Shaping a helical minibinder against a CBS domain-containing protein

A binder for this site has to cover nonpolar side chains on a helical surface while accommodating the aspartates and glutamates beside them. Burying hydrocarbon is generally favorable, but burying a charge without a partner is costly. The target is a CBS domain-containing protein, and the binder is an 86-residue minibinder. All structures and outcomes here are computational predictions, and none has been measured.

Target sequence: MTKAADIMHPGAQWVPENETVLRAAQLMRELGVGALPVSDANERLCGIVTDRDIVVGCIAESADPSGTPVGALTKGTPRWIPADADVRDVLREMEEHKIRRLPVIDQNKRLVGMISEADLAHHLSDDLLGEFLEKVYAQ

Starting binder: STRMTLIGLAEFLLIILKKRPNKIKKFAKVVMRIVERIKERVKGKDEEDEKYVKEFQEVLSKLEKTDDKKEQKKLLEEFVEKMRNQ

Here is the predicted structure of the unmutated complex.
Amino acid sequence: MTKAADIMHPGAQWVPENETVLRAAQLMRELGVGALPVSDANERLCGIVTDRDIVVGCIAESADPSGTPVGALTKGTPRWIPADADVRDVLREMEEHKIRRLPVIDQNKRLVGMISEADLAHHLSDDLLGEFLEKVYAQ
Amino acid sequence: STRMTLIGLAEFLLIILKKRPNKIKKFAKVVMRIVERIKERVKGKDEEDEKYVKEFQEVLSKLEKTDDKKEQKKLLEEFVEKMRNQ
């Protein structure tokens, strides 16, 4: 049984909620990504911050990025998947919510990895990958 | 948005070129089916979206006509850049 942990990119880069918006923006640039998972003091997923959140929630408000914590910008409950979830549950979650990057959380609620479209392309059969595309992009 | 959906599909094909290059034409056909459904949804409703769909269909057609992976990559990257600059 293939599990989320078997297909994820392990050691996902996250940012603590008390980290500055400036550092988060630097990490986004360094990693080439537009979103970062946000952790609380216990290394548990508590949000996702995006480059748009930084523009709208920090820059547009004339806040100082070096003095604004990323936790102040996160909104809503992030979507995530348990590390021991079956790959079919991973696909269902991503398909139903149109998610292209899904944080992976262990039994202690710690971020242990990320599943991206590239991870799916590496591990899934052509047929499953085709079904994923149709369900995520055809709507 | 339609434009963002097309960018996502093009970026997915770039992932396919990197991870499964021999499957690029197979996945281009899957993507063309998706684009045909998008075309029907935007038909008669949004001239800009119809234009974006037409442009991507032309890219997919050119991608099918060549086996040169560098050319395939260039076609997709140029489309993504063009759509992001809209």

Below, residues numbered 100 or higher belong to the target, and all others to the binder. The binder engages the target with its first two helices and the loop between them. Each design mutates the running best, initially the starting binder, and is compared with it.

The first design changes leucine 9 to phenylalanine and phenylalanine 12 to tyrosine, both in the first helix. Leu9 rests on Tyr137, and Phe12 on Glu117, Leu129 and Leu133. The design scores far below the starting binder and yields no reliable model of the complex. A buried hydroxyl or an oversized ring could be responsible, but the pair cannot be separated.

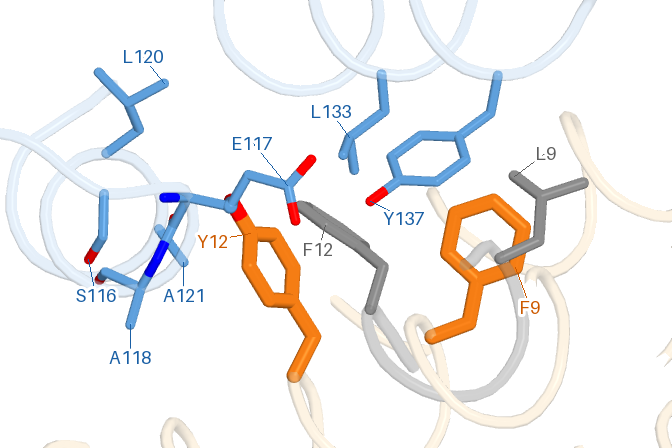
Phenylalanine 12 to tyrosine and leucine 9 to phenylalanine near Glu117, Leu133 and Tyr137, with old side chains gray, new ones orange and target residues blue. These views use one predicted model apiece and draw its polar contacts as dashes; some don't hold up in repeat predictions, and the text doesn't count them.

The next design combines leucine 9 to methionine with three second-helix mutations: isoleucine 34 to valine, isoleucine 38 to tryptophan and arginine 41 to alanine. Leu9 touches Tyr137, Ile34 lies against Leu133, Glu134, Tyr137 and Ala138, Ile38 grazes Tyr137, and Arg41 hydrogen-bonds to the Ala138 backbone. This design ranks higher and becomes the running best. Met9 stays on Tyr137, Val34 keeps Glu134 and Tyr137, and Ala41 meets Gln139. Trp38 hydrogen-bonds to the Tyr137 backbone and covers Ala138 and Gln139, while the Gly8 backbone gains a hydrogen bond to Tyr137. Better coverage of the target's tail may explain the gain, though no mutation is isolated.

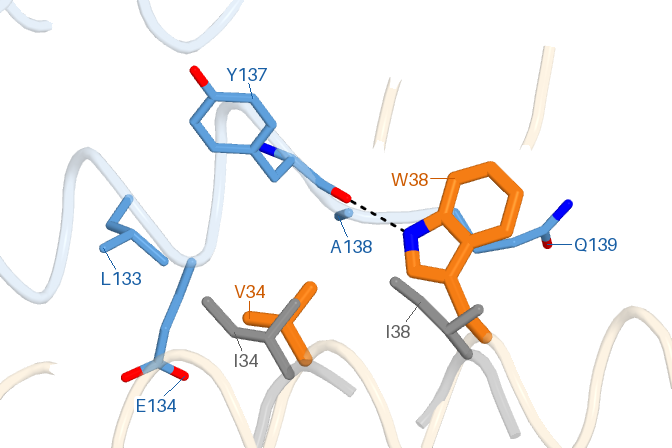
Isoleucine 34 to valine and isoleucine 38 to tryptophan beside Glu134, Tyr137, Ala138 and Gln139.

Isoleucine 15 to valine, arginine 20 to lysine, lysine 23 to arginine and valine 34 to isoleucine follow. Ile15, in the first helix, touches Glu117 and Ala118. Arg20, in the loop, hydrogen-bonds to the backbone of Ala121 and Leu124 and, like Lys23, pairs with Asp126. Val34 touches Glu134 and Tyr137. The modelled interaction gets weaker. The polar contacts survive and Ile34 adds Leu133, but the shorter Val15 loses Glu117, which may contribute.

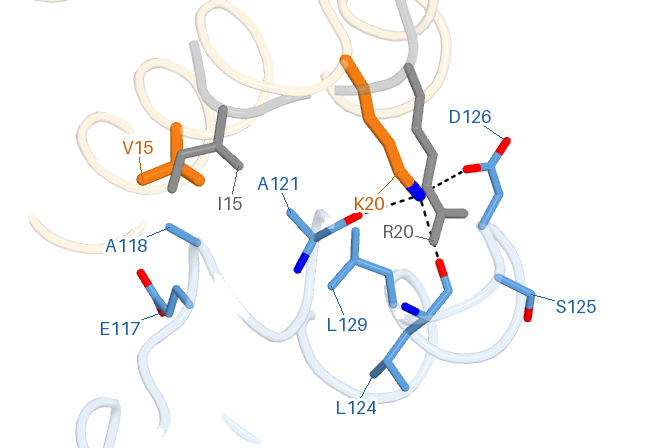
Arginine 20 to lysine and isoleucine 15 to valine near Glu117, Ala118, Ala121 and Asp126.

Another design changes alanine 28 to valine and valine 31 to alanine in the second helix. Ala28 has no consistent target contact, and Val31 leans on Leu133. The pair scores above the running best and replaces it. Val28 stays off the target and Ala31 only brushes Leu133, yet Phe12 gains Tyr137, Arg20 gains Leu129 and Phe27 gains Leu133. Lys26 loses its salt bridge to Asp126. The helices may be settling differently, letting neighbors fit better.

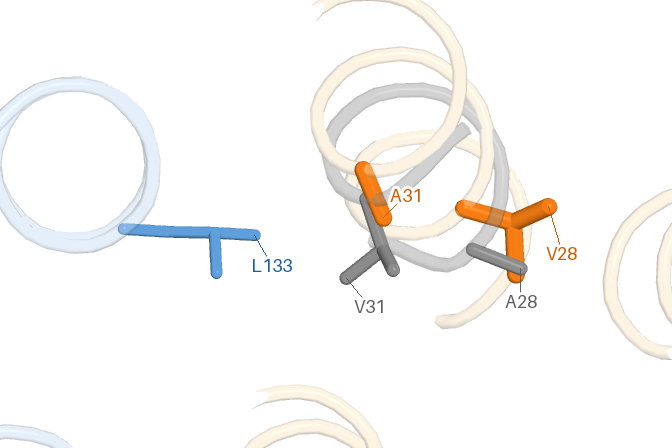
Valine 31 to alanine and alanine 28 to valine, with the target's Leu133.

Next come threonine 5 to tryptophan and phenylalanine 27 to proline. Thr5 touches Tyr137, while Phe27 spreads over Asp126, Leu129, Gly130 and Leu133. The result ranks much lower. Trp5 still meets Tyr137, but Pro27 just skims Leu133. Proline removes a broad ring and lacks the amide hydrogen that helices use, making it the likelier cause.

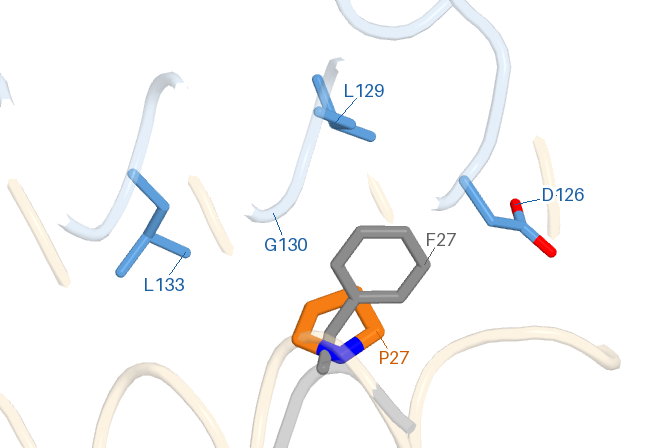
Phenylalanine 27 to proline opposite Asp126, Leu129, Gly130 and Leu133.

Lysine 26 to arginine, valine 34 to isoleucine, tryptophan 38 to isoleucine and lysine 54 to alanine are tried together. Lys26 pairs with Asp127, Val34 touches Glu134 and Tyr137, Trp38 holds the tail, and Lys54, in the third helix, has no regular target partner. The design scores below the running best. Arg26 pairs with both Asp126 and Asp127, but Ile38 loses hold of the target and Phe27 leaves Leu133. The added salt bridge apparently cannot offset the lost packing.

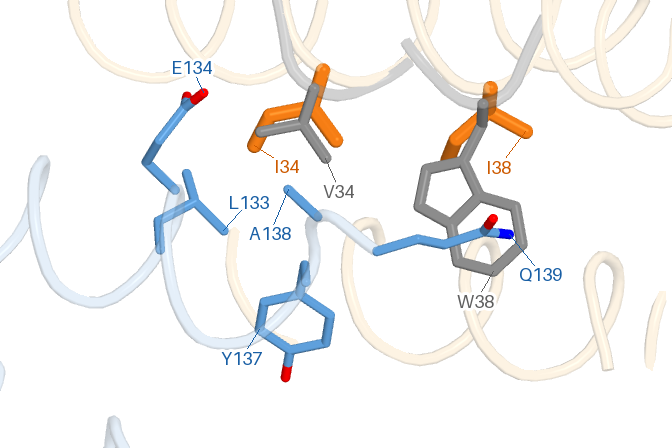
Valine 34 to isoleucine and tryptophan 38 to isoleucine near Leu133, Tyr137 and Gln139.

Arginine 20 to glutamate and arginine 37 to isoleucine alter the salt-bridge partners of Asp126 and Glu134, respectively. This ranks far lower, with no dependable complex predicted. Glutamate would plausibly repel Asp126 and cannot donate hydrogen bonds to backbone carbonyls, while isoleucine offers Glu134 no charge.

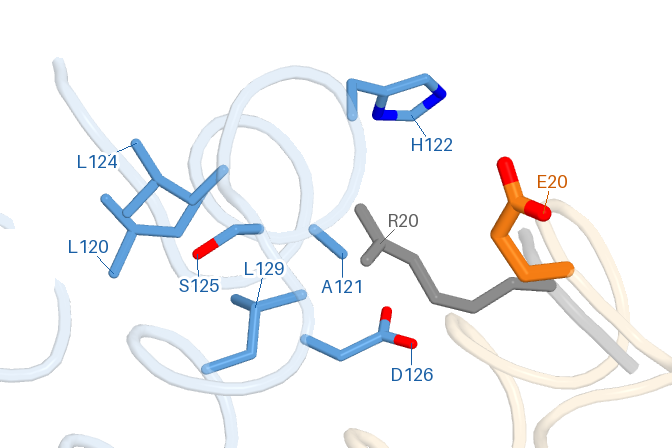
Arginine 20 to glutamate beside Ala121, Leu124 and Asp126.

The following design makes phenylalanine 12 to tryptophan, isoleucine 15 to phenylalanine, lysine 19 to methionine and lysine 23 to arginine. Phe12 sits among Glu117, Phe132, Leu133 and Tyr137, Ile15 on Glu117 and Ala118, Lys19 on Ala121, and Lys23 against Asp126. It scores far below the running best, and its placement is uncertain. The larger rings may crowd the target's helices.

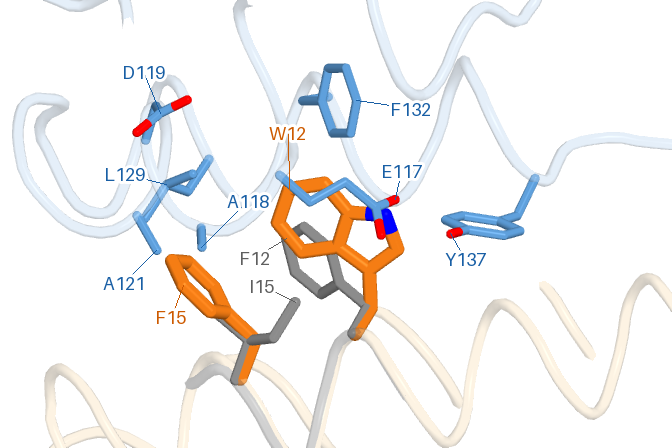
Phenylalanine 12 to tryptophan and isoleucine 15 to phenylalanine, overlaid near Glu117, Ala118, Phe132 and Tyr137.

Lysine 19 to glutamate joins alanine 31 to valine, valine 34 to isoleucine and tryptophan 38 to isoleucine. The old residues touch, in order, Ala121, the edge of Leu133, Glu134 and Tyr137, and the tail. The predicted interaction weakens. Glu19 hydrogen-bonds to His122, and Val31 and Ile34 reach Leu133, but Ile38 only grazes Tyr137 and Phe12 loses that residue. Contacts gained locally seem to be paid for elsewhere.

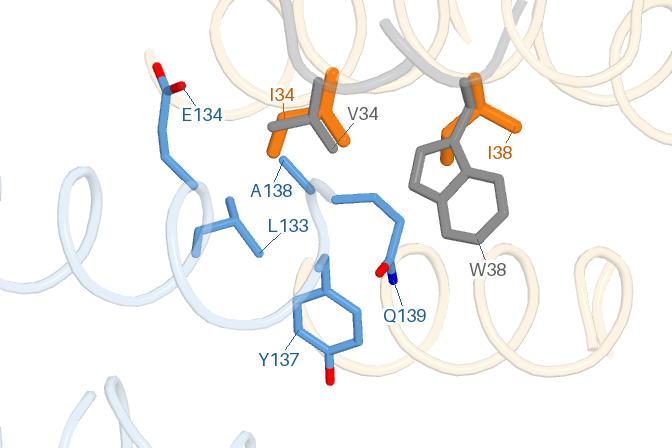
Valine 34 to isoleucine and tryptophan 38 to isoleucine facing Leu133, Glu134 and Ala138.

Phenylalanine 12 to isoleucine, at the residue touching Glu117, Phe132, Leu133 and Tyr137, is paired with arginine 37 to lysine, at a partner of Glu134. The design ranks lower. Ile12 misses Phe132, Lys37 forms no salt bridge, and Gly8 loses its hydrogen bond, although Thr5 gains one to Arg100. Preserving nonpolar character and charge appears insufficient when shape and reach change.

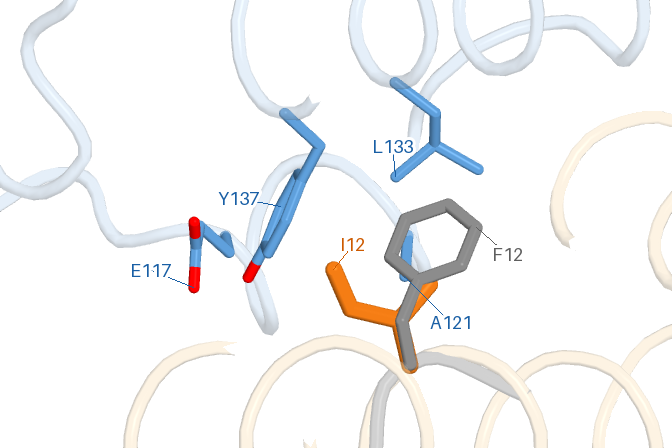
Phenylalanine 12 to isoleucine, overlaid near Glu117, Leu133 and Tyr137.

Methionine 9 to leucine and isoleucine 15 to methionine change the residues lying on Tyr137 and on Glu117 and Ala118, respectively. The modelled interaction gets weaker. Leu9 adds Leu133 and Met15 adds Ala121, but Phe12 loses Tyr137, Arg20 loses Leu129 and Phe27 loses Leu133. These are the contacts that arrived with Val28 and Ala31, suggesting that the earlier resettling is undone.

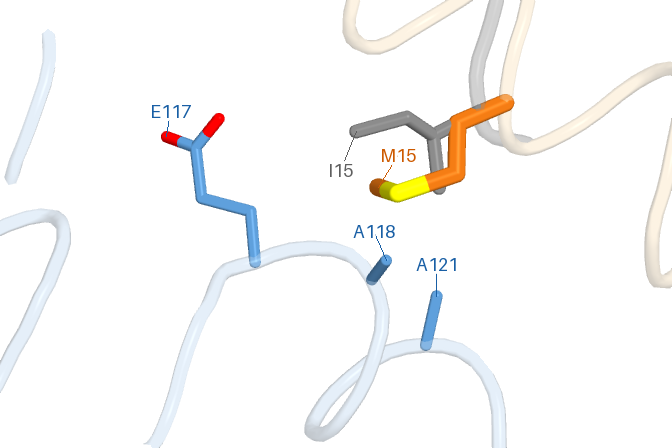
Isoleucine 15 to methionine beside Glu117, Ala118 and Ala121.

Then phenylalanine 12 to leucine accompanies isoleucine 16 to glycine. Phe12 has its usual neighbors, including Phe132 and Tyr137, and Ile16 lightly touches Ala121 and Leu129. The score falls far below the running best, without a trustworthy binding arrangement. Both mutations remove nonpolar bulk, and glycine may also loosen the first helix.

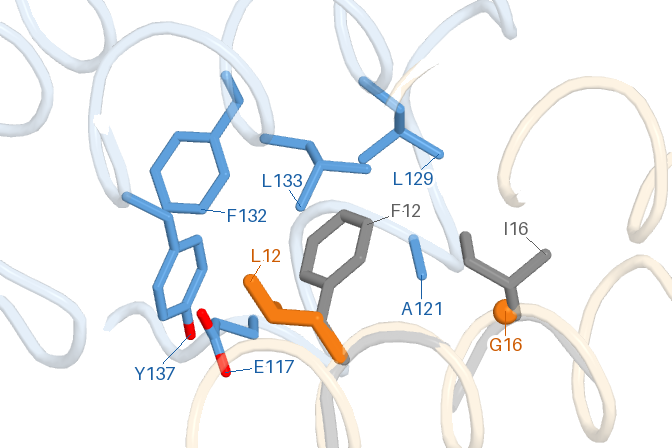
Phenylalanine 12 to leucine and isoleucine 16 to glycine, overlaid near Ala121, Leu129 and Phe132.

Glycine 8 to alanine is tested with phenylalanine 12 to tyrosine. The Gly8 backbone hydrogen-bonds to Tyr137, which Phe12 also touches. This design ranks much lower and cannot be placed with confidence. A methyl group could obstruct Tyr137, though Tyr12 has now appeared in both this design and the first, casting suspicion on its hydroxyl.

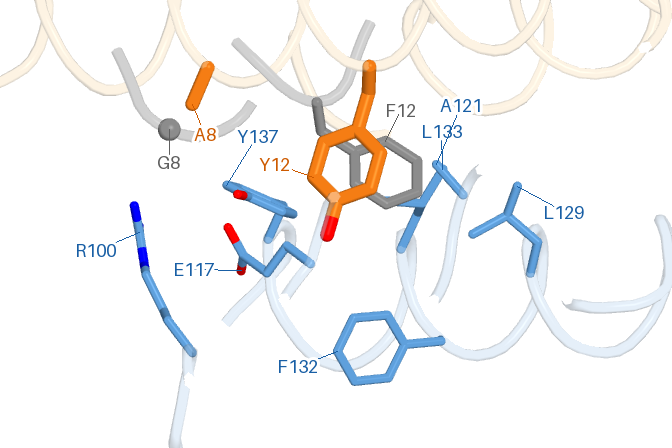
Phenylalanine 12 to tyrosine and glycine 8 to alanine near Glu117, Phe132 and Tyr137.

Arginine 20 to tyrosine and valine 34 to lysine come next. Arg20 engages Ala121, Leu124, Asp126 and Leu129, while Val34 touches Glu134 and Tyr137. The modelled interaction becomes far weaker, and no credible complex emerges. Tyrosine cannot supply the salt bridge that arginine and lysine both make, and Lys34 may bury a charge.

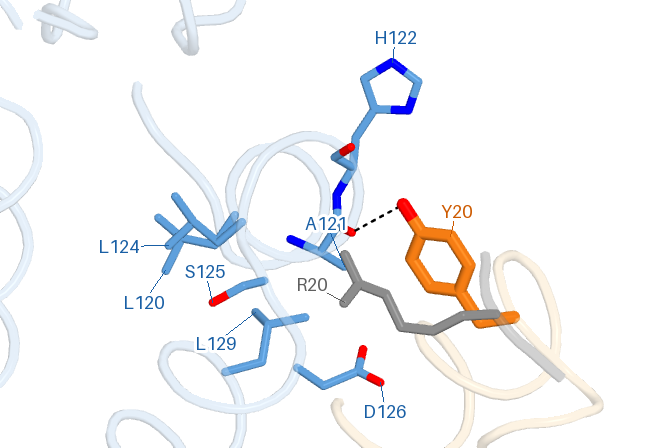
Arginine 20 to tyrosine near Ala121, Leu124, Asp126 and Leu129.

A further design has methionine 9 to alanine, valine 30 to lysine, valine 34 to isoleucine and tryptophan 38 to isoleucine. Met9 touches Tyr137, Val30 covers Gly130, Leu133 and Glu134, Val34 meets Glu134 and Tyr137, and Trp38 holds the tail. It scores far below the running best. Ala9 retains Tyr137 and Lys30 pairs with Glu134, but Lys30 and Phe27 both miss Leu133, and Ile38 hardly reaches the tail. Lost nonpolar coverage probably outweighs the new charge pair.

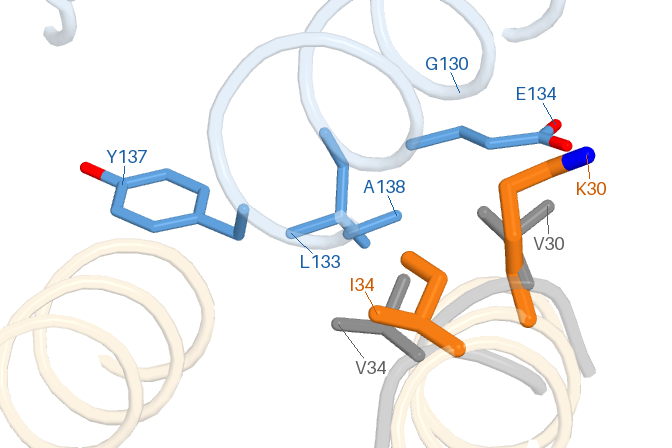
Valine 34 to isoleucine and valine 30 to lysine near Gly130, Leu133 and Glu134.

Methionine 4 to glutamate and lysine 26 to tyrosine are combined with valine 34 to isoleucine and tryptophan 38 to isoleucine. Met4 has no persistent target contact, Lys26 pairs with Asp127, Val34 touches Glu134 and Tyr137, and Trp38 covers the tail. The design ranks lower. Tyr26 hydrogen-bonds to Asp127, Ile38 keeps only Gln139, and Phe27 again loses Leu133. Removing Trp38 always coincides with restoring Ile34, so their effects remain entangled.

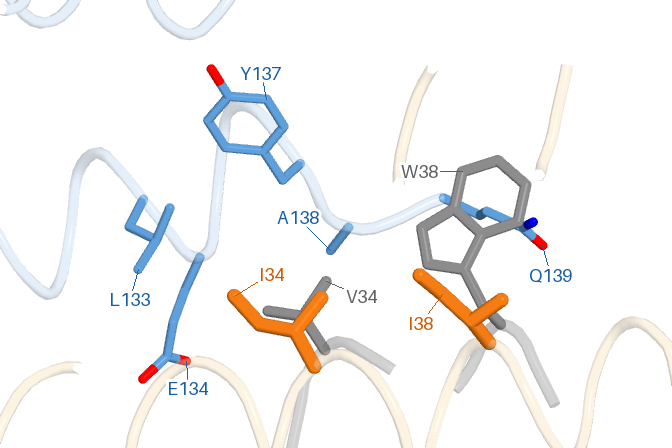
Valine 34 to isoleucine and tryptophan 38 to isoleucine beside Tyr137, Ala138 and Gln139.

The overall best is the fourth design, carrying Met9, Val28, Ala31, Val34, Trp38 and Ala41. It ranks far higher than the starting binder, with a confidently predicted interface.

Final binder: STRMTLIGMAEFLLIILKKRPNKIKKFVKVAMRVVERWKEAVKGKDEEDEKYVKEFQEVLSKLEKTDDKKEQKKLLEEFVEKMRNQ

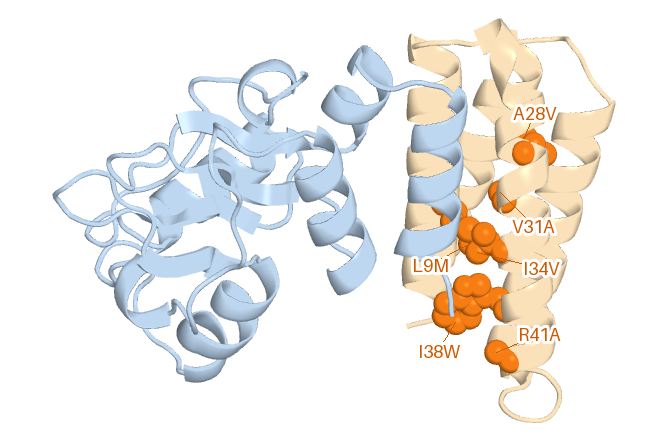
The final complex, with the target pale blue, the binder pale orange and side chains that differ from the start as orange spheres.

Although mutations were always tested in groups, the predictions favor a closely fitted nonpolar center: Phe12 against Phe132, Leu133 and Tyr137, Phe27 across Leu129, Gly130 and Leu133, and Val30 and Ile15 alongside. Small residues at 31 and 34 appear to leave room for that fit. Around Tyr137 and the tail, the predictions favor Gly8, Met9 and the broad, hydrogen-bonding ring of Trp38. At the acidic rim they favor positive side chains, notably Arg20 and Lys23 for Asp126, Lys26 for Asp127, and Arg33 and Arg37 for Glu134. They argue against replacing Phe12, removing the positive charge at 20, putting proline or glycine at 27 or 16 respectively, and trading central packing for an extra salt bridge.